Side-chain choices in a minibinder for an archaeal dTTP/UTP pyrophosphatase

This site on an archaeal dTTP/UTP pyrophosphatase poses a mixed chemical problem. Aromatic and aliphatic side chains lie beside charged and polar ones, so a binder must cover greasy surface while leaving polar groups with partners or access to water. Every structure and effect described here comes from computer prediction, not from measurement.

Target sequence: MKKIILASTSPRRHELAKSMGLDFEIIPSNYKEDMTLKLDPKKLVKELAYGKAKDVAKRLNEGIIIGADTIVVYNDKILGKPKSEKDAYDMLKMLSGKTHYVYTGTAIIDLETKQEIIDLEITKVHFNELSEKEIQGYIKTGEAMDKAGAYGIQDLSSIFVKKIEGCYFNVMGFPIYNIYKNLQKLNIDIFEYERWKKRKA

Starting 84-residue minibinder: MSEAEKRIEELLEKHPFLRQIYDFMVERMKSDGDEINDEIILRFLLMILRVAQLKAYVNANGYSMATMPDEELVKVAKRFKEEQ

Here is the predicted structure of the unmutated complex.
Amino acid sequence: MKKIILASTSPRRHELAKSMGLDFEIIPSNYKEDMTLKLDPKKLVKELAYGKAKDVAKRLNEGIIIGADTIVVYNDKILGKPKSEKDAYDMLKMLSGKTHYVYTGTAIIDLETKQEIIDLEITKVHFNELSEKEIQGYIKTGEAMDKAGAYGIQDLSSIFVKKIEGCYFNVMGFPIYNIYKNLQKLNIDIFEYERWKKRKA
Amino acid sequence: MSEAEKRIEELLEKHPFLRQIYDFMVERMKSDGDEINDEIILRFLLMILRVAQLKAYVNANGYSMATMPDEELVKVAKRFKEEQ
Repeated sequence: MKKIILASTSPRRHELAKSMGLDFEIIPSNYKEDMTLKLDPKKLVKELAYGKAKDVAKRLNEGIIIGADTIVVYNDKILGKPKSEKDAYDMLKMLSGKTHYVYTGTAIIDLETKQEIIDLEITKVHFNELSEKEIQGYIKTGEAMDKAGAYGIQDLSSIFVKKIEGCYFNVMGFPIYNIYKNLQKLNIDIFEYERWKKRKA
Repeated sequence: MSEAEKRIEELLEKHPFLRQIYDFMVERMKSDGDEINDEIILRFLLMILRVAQLKAYVNANGYSMATMPDEELVKVAKRFKEEQ
């Protein structure tokens, strides 16, 4: 059975794969990208995902390498991690009562066959109207500062999310159905990689 | 009704938050030109429910997913999977 390797430095993506029970190896990517060069957000996130996967693939002789990159997009602007509590406040205020998007680029490289699949998952996220107290209370927790768009659907800010159209796990940065479908194209069944395997009779 | 359909209906009734995930998968399968595959849907719904239950357990015990020892996570996850 081929090894599946997640080429990621994202602690959130590692935690998610772990909690899903996926028996993936984690090999951090050393890929450095200069994204000050503006690119279309969809092209950018795909290129970042591919760069991460390719960097790890160069260091290995075998396996399936999965790279991913996730950005938050509002009014065609990419929202990064807040630079300060003020910046976090401004981001949450801007998103309050509005709709934004989460884009995740995925790249899968099969080192044996040399096949490469690059894809994109987009999820539409609707925020509740956020009160001043909710925004300030969340900022005081410190949880906003290491998250693109100043929020995370899997923490205290989950109450900010009114509705999701698309892949729920994409909002957390790991679009598992997209990955499942693309692995199928490589004749790989992701469910054979469960850590919590039942014994076969 | 298939066994997978029956289990899906039970999961959606017991865990309403799964409805949006079910709807997403159905719409994505249709958009991809696939037949609706309830076996695959059920497997993803169970995976997602396990994630939610693990997160709740980990948080209730004063851990985060990042700090919980892998050995303990595996034990807890097996218990939840067997209970599904």

Each variant is made from the working design, the best so far, and compared with it. Substitutions are always in the binder, and the partners they touch belong to the target.

1. Q: Ile48, in helix 3, rests against target Phe169. True or false: Ile48 to Gly would boost predicted affinity? A: True, predicted affinity goes up, and Gly48 enters the working design. Glycine only grazes Phe169, but binder Ile21 now reaches that ring, while binder Gln20 meets target Tyr168 and binder Met47 meets target Leu22. Removing the branched side chain may let its neighbours settle closer.

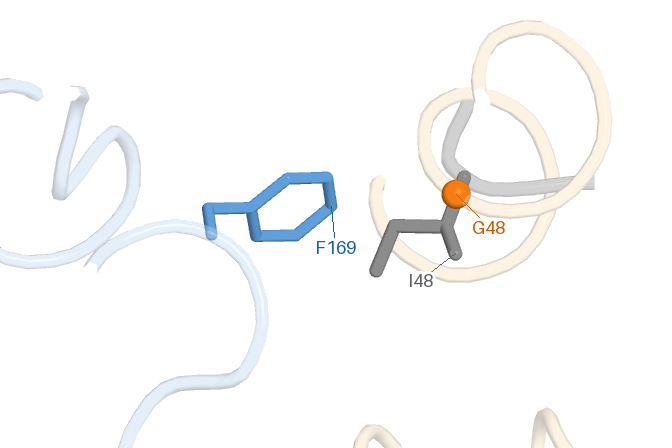
Ile48 to Gly beside target Phe169, with the old side chain gray, the new residue orange and the target blue. Dashes in these pictures mark polar contacts in a single prediction; a bond that most other predictions lack is treated as absent in the text.

2. Q: In helix 2, Gln20 touches target Ile164 and Tyr168, and Ile21 touches Tyr168 and Phe169; in helix 3, Val51 meets Leu16, Met20 and Met172. Is Gln20 to Thr, Ile21 to Ala and Val51 to Leu better, worse or a tie? A: Worse, by prediction. Thr20 makes only glancing contact, Ala21 has no stable partner and Leu51 loses Met20. Thinner hydrophobic packing is a likely cause.

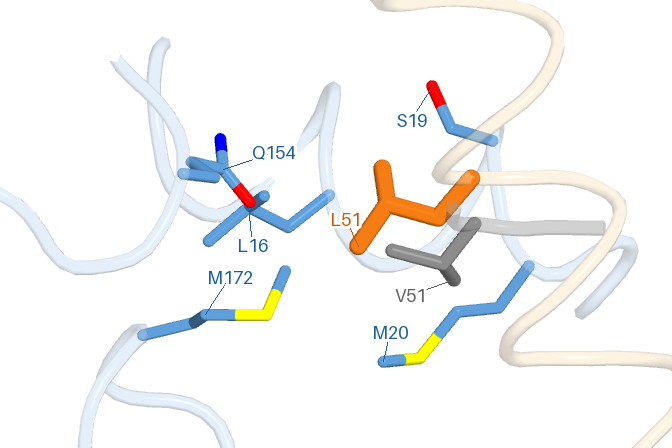
Val51 to Leu among target Leu16, Met20 and Met172.

3. Q: Gly48 grazes target Phe169, helix 3's Arg50 lies against Trp196, and loop residue Met65 brushes Gln154. Any binding benefit from Gly48 to Glu, Arg50 to Leu and Met65 to Arg? A: None. The set is a large predicted liability. The binder cannot be placed reliably, so new contacts are unknown, though a carboxylate beside Phe169 could be costly to bury.

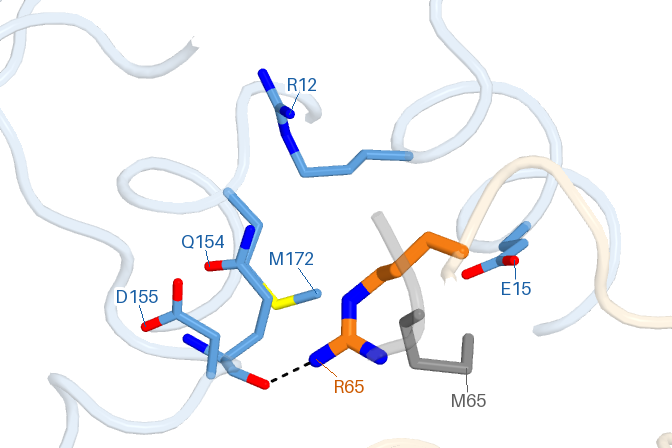
Met65 to Arg near target Arg12, Gln154 and Asp155.

4. Q: Asn59, in helix 3, just reaches target Gln154. True or false: Asn59 to Glu would boost predicted affinity? A: False; predicted affinity stays about level, and Asn59 remains. Glu59 skims Gln154 and Asp155, probably too lightly for its charge to matter.

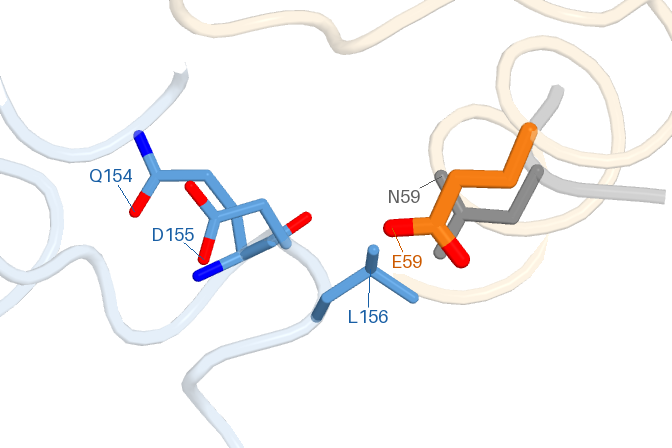
Asn59 to Glu near target Gln154, Asp155 and Leu156.

5. Q: Gly48 has only slight contact with target Phe169. Which tag fits Gly48 to Trp: better, worse or tie? A: A predicted tie, so glycine stays. The indole packs against target Tyr168, Phe169 and Met172, but binder Ile21 loses Phe169 and binder Arg43 loses its salt bridge to target Glu194. Gains and losses may cancel. Since tryptophan fits, isoleucine's drawback here is more plausibly shape than size.

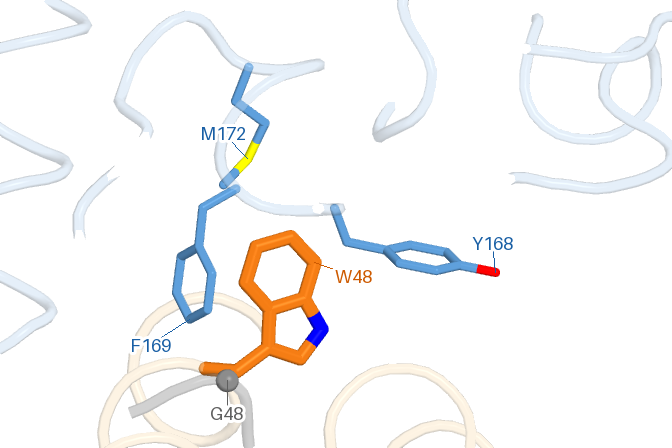
Gly48 to Trp with target Tyr168, Phe169 and Met172.

6. Q: Gln20 sits against target Ile164 and Tyr168. Any binding benefit from Gln20 to Ser? A: No predicted benefit, no harm, and Gln20 is kept. Serine hardly reaches Tyr168, which suggests that glutamine's packing adds little.

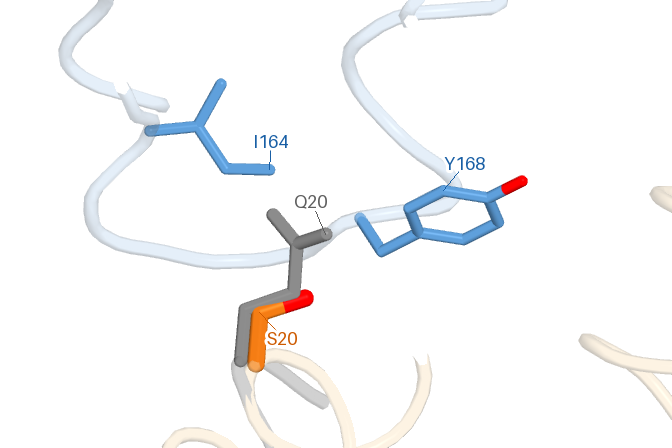
Gln20 to Ser beside target Ile164 and Tyr168.

7. Q: Along helix 3, Phe44 nestles among target Ile176, Tyr177, Tyr180 and Phe191, Val51 meets Leu16, Met20 and Met172, and Leu54 touches Ser19. True or false: Phe44 to Leu, Val51 to Arg and Leu54 to Phe would raise predicted affinity? A: False; predicted affinity goes down. Leu44 keeps only Tyr177 and Phe191, and Phe54 adds Glu15. Arg51 trades both methionines for a salt bridge to Glu15 and hydrogen bonds to Ser19 and Gln154. The polar gains apparently do not repay the lost packing.

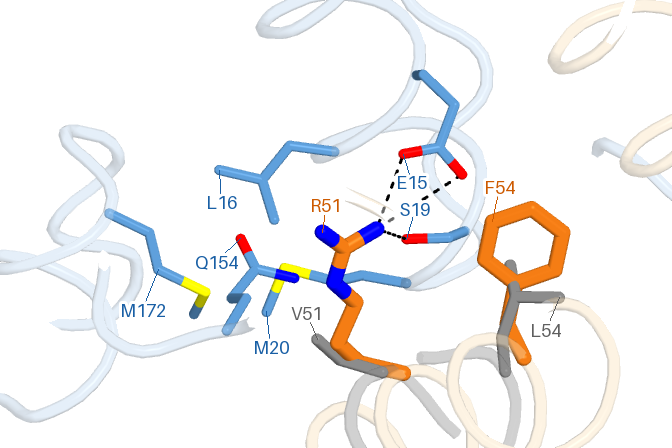
Val51 to Arg and Leu54 to Phe near target Glu15, Leu16, Ser19 and Gln154.

8. Q: Phe24, in helix 2, covers target Gly166, Cys167 and Tyr177; Met47, in helix 3, touches Met20, Leu22 and Phe191; Val51 meets Leu16, Met20 and Met172. Better, worse or tie for Phe24 to Asn, Met47 to Ala and Val51 to Trp? A: Far worse in the prediction. The binder shifts, with Asn24 touching only Ile164, Ala47 losing Leu22 and Phe191, and Trp51 leaving Met20 for Glu15 and Gln154. Shrinking two hydrophobic side chains while enlarging another probably spoils the fit.

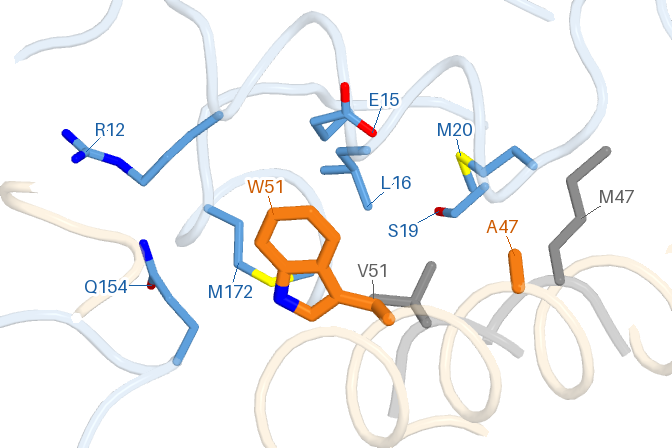
Val51 to Trp and Met47 to Ala near target Leu16, Met20 and Met172.

9. Q: Arg28, in helix 2, forms a salt bridge with target Glu121 and leans on Tyr177; Phe44 sits among Ile176, Tyr177, Tyr180 and Phe191; Arg50 touches Trp196. Any binding benefit from Arg28 to Met, Phe44 to Val and Arg50 to Ile? A: None. Predicted binding suffers greatly. No dependable arrangement of the complex emerges, perhaps because a charge pair and an aromatic ring disappear together.

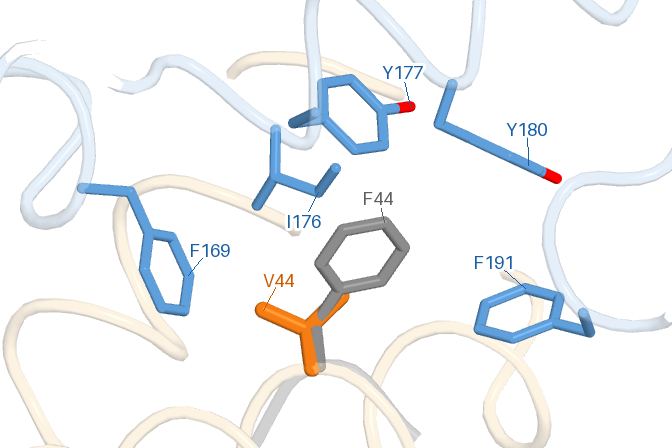
Phe44 to Val, laid onto the working design's pose, with target Ile176, Tyr177, Tyr180 and Phe191.

10. Q: Arg28 pairs with target Glu121, Asp32 in the same helix brushes Tyr177 and Lys181, and Leu73 in helix 4 touches Glu15. True or false: Arg28 to Val, Asp32 to Leu and Leu73 to Gly would boost predicted affinity? A: False; predicted affinity falls sharply. The binder's position is too uncertain to read contacts. Valine cannot form the salt bridge, and glycine may loosen helix 4, but neither effect is isolated.

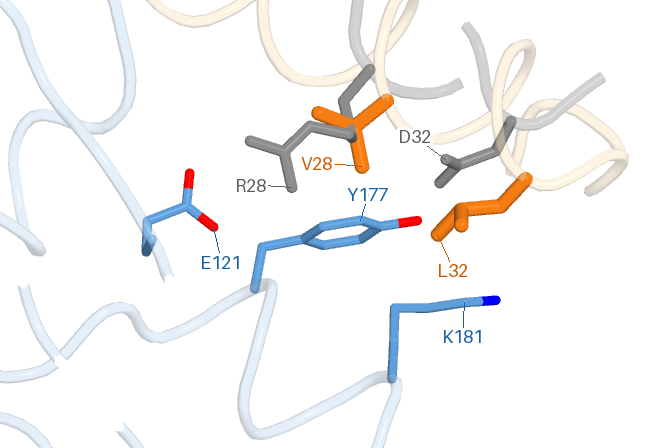
Arg28 to Val and Asp32 to Leu near target Glu121, Tyr177 and Lys181.

11. Q: Ile21 touches target Tyr168 and Phe169, loop residue Asp34 pairs with Lys181, and Leu54 meets Ser19. Which tag fits Ile21 to Met, Asp34 to Glu and Leu54 to Ser: better, worse or tie? A: Worse, as computed. Met21 and Glu34 keep those partners, but Ser54 loses steady contact and the binder shifts, breaking the salt bridge from its Arg43 to target Glu194. The cost may lie in that wider rearrangement.

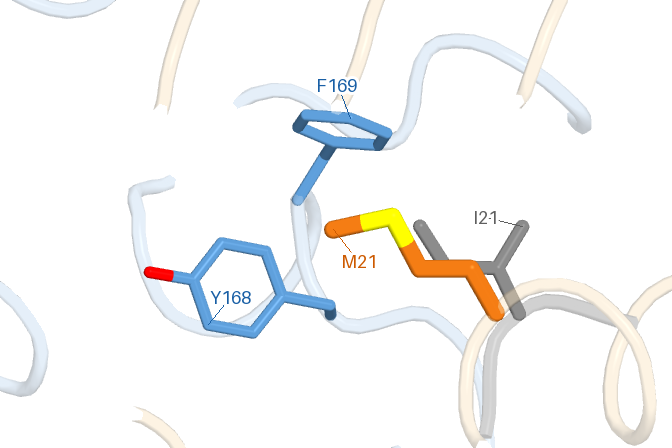
Ile21 to Met beside target Tyr168 and Phe169.

12. Q: Ile21 lies on target Tyr168 and Phe169, Phe44 on Ile176, Tyr177, Tyr180 and Phe191, and loop residue Ala66 grazes Arg12. Any binding benefit from Ile21 to Val, Phe44 to Leu and Ala66 to Gln? A: Neither benefit nor harm is predicted, and none is carried forward. Val21 keeps both rings, Gln66 brushes Asp155, and Leu44 loses only Ile176, which binder Met47 picks up. Smaller hydrophobic residues seem tolerable when neighbours fill in.

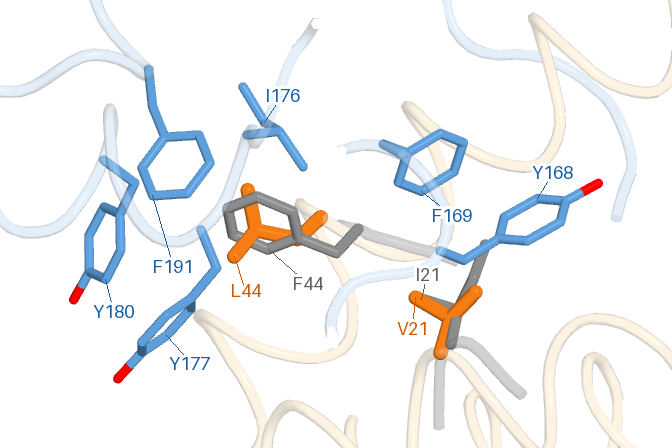
Phe44 to Leu and Ile21 to Val with target Tyr168, Phe169, Tyr177, Tyr180 and Phe191.

13. Q: Ile40, in helix 3, touches target Tyr180 and Phe191, while loop residue Met68 and helix 4's Lys81 have no steady partners. True or false: Ile40 to Val, Met68 to Ile and Lys81 to Arg would boost predicted affinity? A: True, predicted affinity rises, and all three join the working design. Val40 keeps both rings, Ile68 makes a backbone hydrogen bond to Arg12, and Arg81 forms a salt bridge with Glu15 while lying against the like-charged Lys18. A better hold on this charged target helix may explain the gain, though no single substitution can be credited.

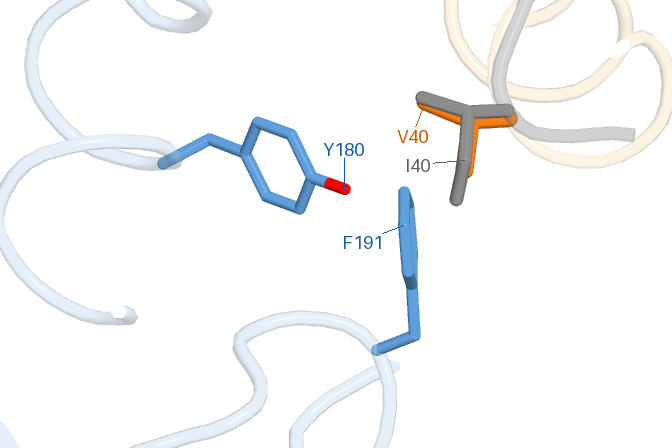
Ile40 to Val beside target Tyr180 and Phe191.

14. Q: Phe24 covers target Gly166, Cys167 and Tyr177; Met65 touches Gln154 and makes a backbone hydrogen bond to Arg12; Arg81 pairs with Glu15. Is Phe24 to Asn, Met65 to Leu and Arg81 to Lys better, worse or a tie? A: The prediction is worse. Asn24 retains only Gly166, hydrogen-bonding to its backbone, and Leu65 keeps Arg12 but loses Gln154. Lys81 gives up the salt bridge and sits near positive target Arg195. Lost packing and poorer charge pairing probably both contribute.

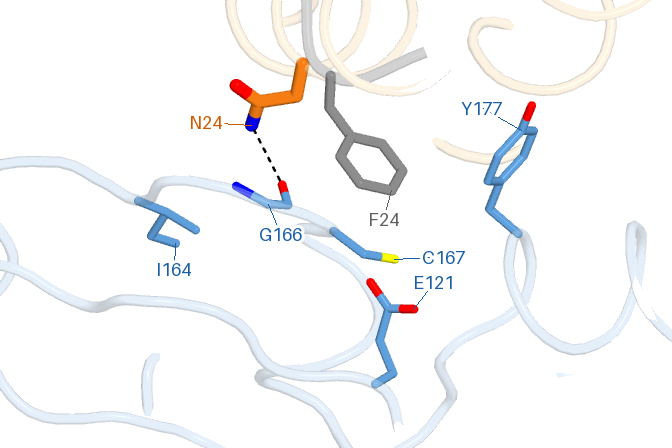
Phe24 to Asn near target Gly166, Cys167 and Tyr177.

15. Q: Arg28 engages target Glu121 and Tyr177, Val51 meets Leu16, Met20 and Met172, and Leu73 touches Arg12 and Glu15. Any binding benefit from Arg28 to His, Val51 to Ser and Leu73 to Lys? A: None. Together they are a predicted liability. The binder moves, His28 keeps only Tyr177, and Ser51 makes just faint contacts. A new salt bridge from Lys73 to Glu15 seems insufficient compensation.

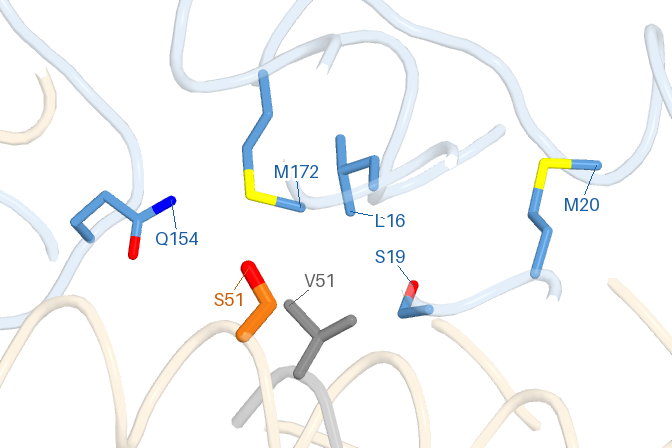
Val51 to Ser among target Leu16, Met20, Gln154 and Met172.

16. Q: Arg28 pairs with target Glu121; in helix 3, Arg43 pairs with Glu194 and touches Phe191, while Lys55 hydrogen-bonds to Ser158 and the Gln154 backbone. True or false: Arg28 to Tyr, Arg43 to Ile and Lys55 to Val would raise predicted affinity? A: False; predicted affinity drops steeply. There is no trustworthy binding geometry to inspect, but these positive side chains may help orient the binder.

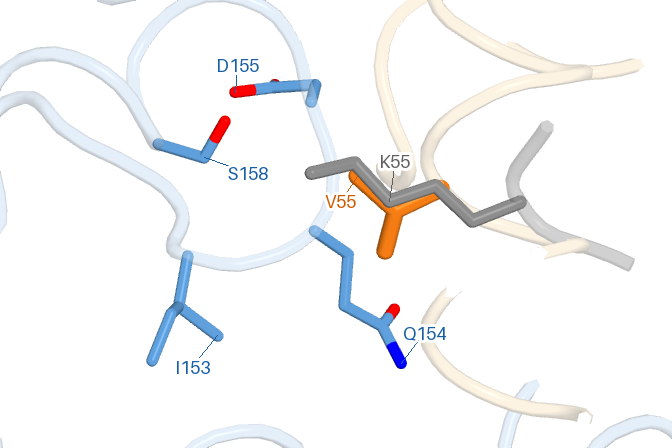
Lys55 to Val, laid onto the working design's pose, near target Gln154, Asp155 and Ser158.

17. Q: Phe24 covers target Gly166, Cys167 and Tyr177, Asp34 pairs with Lys181, and Phe44 contacts Ile176, Tyr177, Tyr180 and Phe191. Better, worse or tie for Phe24 to Arg, Asp34 to Asn and Phe44 to Tyr? A: Far worse, by prediction. Arg24 moves to Ile164 and Glu165, and Asn34 swaps the salt bridge for a hydrogen bond to Tyr177. Tyr44 turns from its former aromatic partners toward Cys167 and Phe169, hydrogen-bonding to the Tyr168 backbone. Polar groups may draw these side chains away from useful packing.

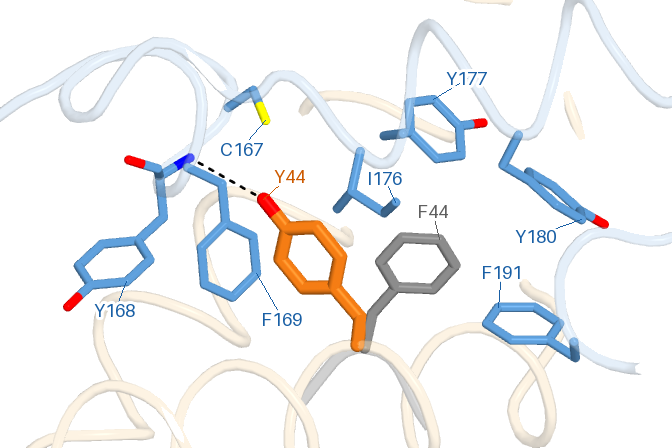
Phe44 to Tyr with target Tyr168, Phe169, Ile176, Tyr177, Tyr180 and Phe191.

18. Q: Phe44 occupies the pocket of target Ile176, Tyr177, Tyr180 and Phe191. Any binding benefit from Phe44 to Trp? A: None. It is a predicted liability. Trp44 keeps the same partners, but binder Ile21 loses target Phe169. Gly48 to Trp loses that contact without net harm, so the contacts leave this result partly unexplained; the larger ring may crowd the pocket.

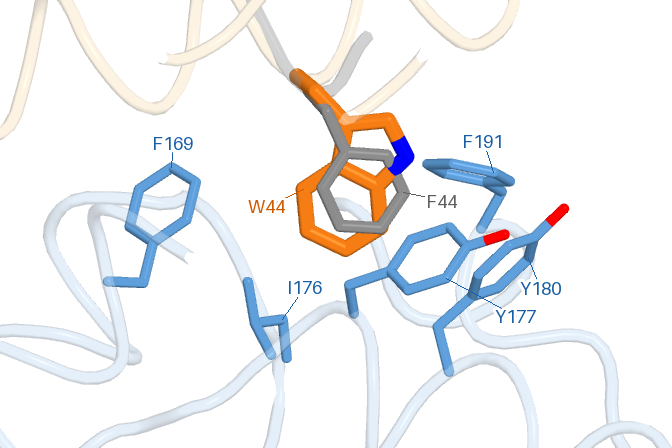
Phe44 to Trp among target Ile176, Tyr177, Tyr180 and Phe191.

The best design overall is variant 13, which carries Ile48 to Gly, Ile40 to Val, Met68 to Ile and Lys81 to Arg. It is predicted to be far better than the start, and its interface is modelled with confidence.

Final sequence: MSEAEKRIEELLEKHPFLRQIYDFMVERMKSDGDEINDEVILRFLLMGLRVAQLKAYVNANGYSMATIPDEELVKVAKRFREEQ

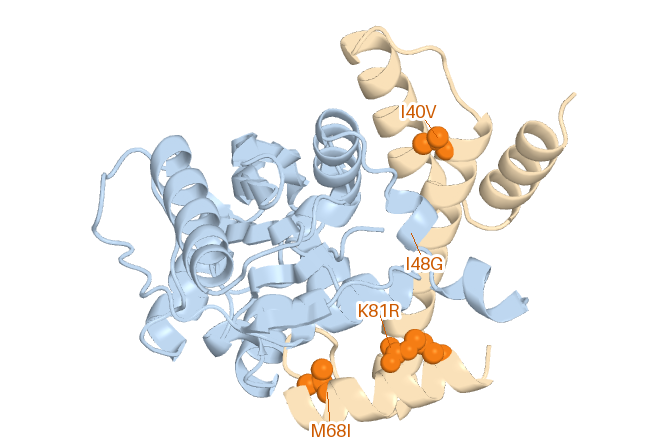
The final complex, with the target pale blue, the binder pale orange and the side chains that differ from the start as orange spheres.

The predictions favor a hydrophobic centre built from binder helices 2 and 3: Phe44 in the pocket of target Ile176, Tyr177, Tyr180 and Phe191, Phe24 over Gly166 and Cys167, an aliphatic residue at 21 against Tyr168 and Phe169, and Met47 and a compact Val51 around Met20. At binder position 48, glycine and tryptophan are both preferred to isoleucine, while positions 20 and 59 tolerate the substitutions tried.

Around that centre, they favor matched charges, pairing binder Arg28, Asp34, Arg43 and Arg81 with target Glu121, Lys181, Glu194 and Glu15 respectively. Hydrogen bonds link binder Lys55 to target Gln154 and Ser158, and the binder loop at 65 and 68 to target Arg12. The predictions disfavor tryptophan at binder position 44. On the less direct evidence of combined substitutions, they also argue against polar side chains at 24, 44 and 51, and against stripping away the surrounding salt bridges.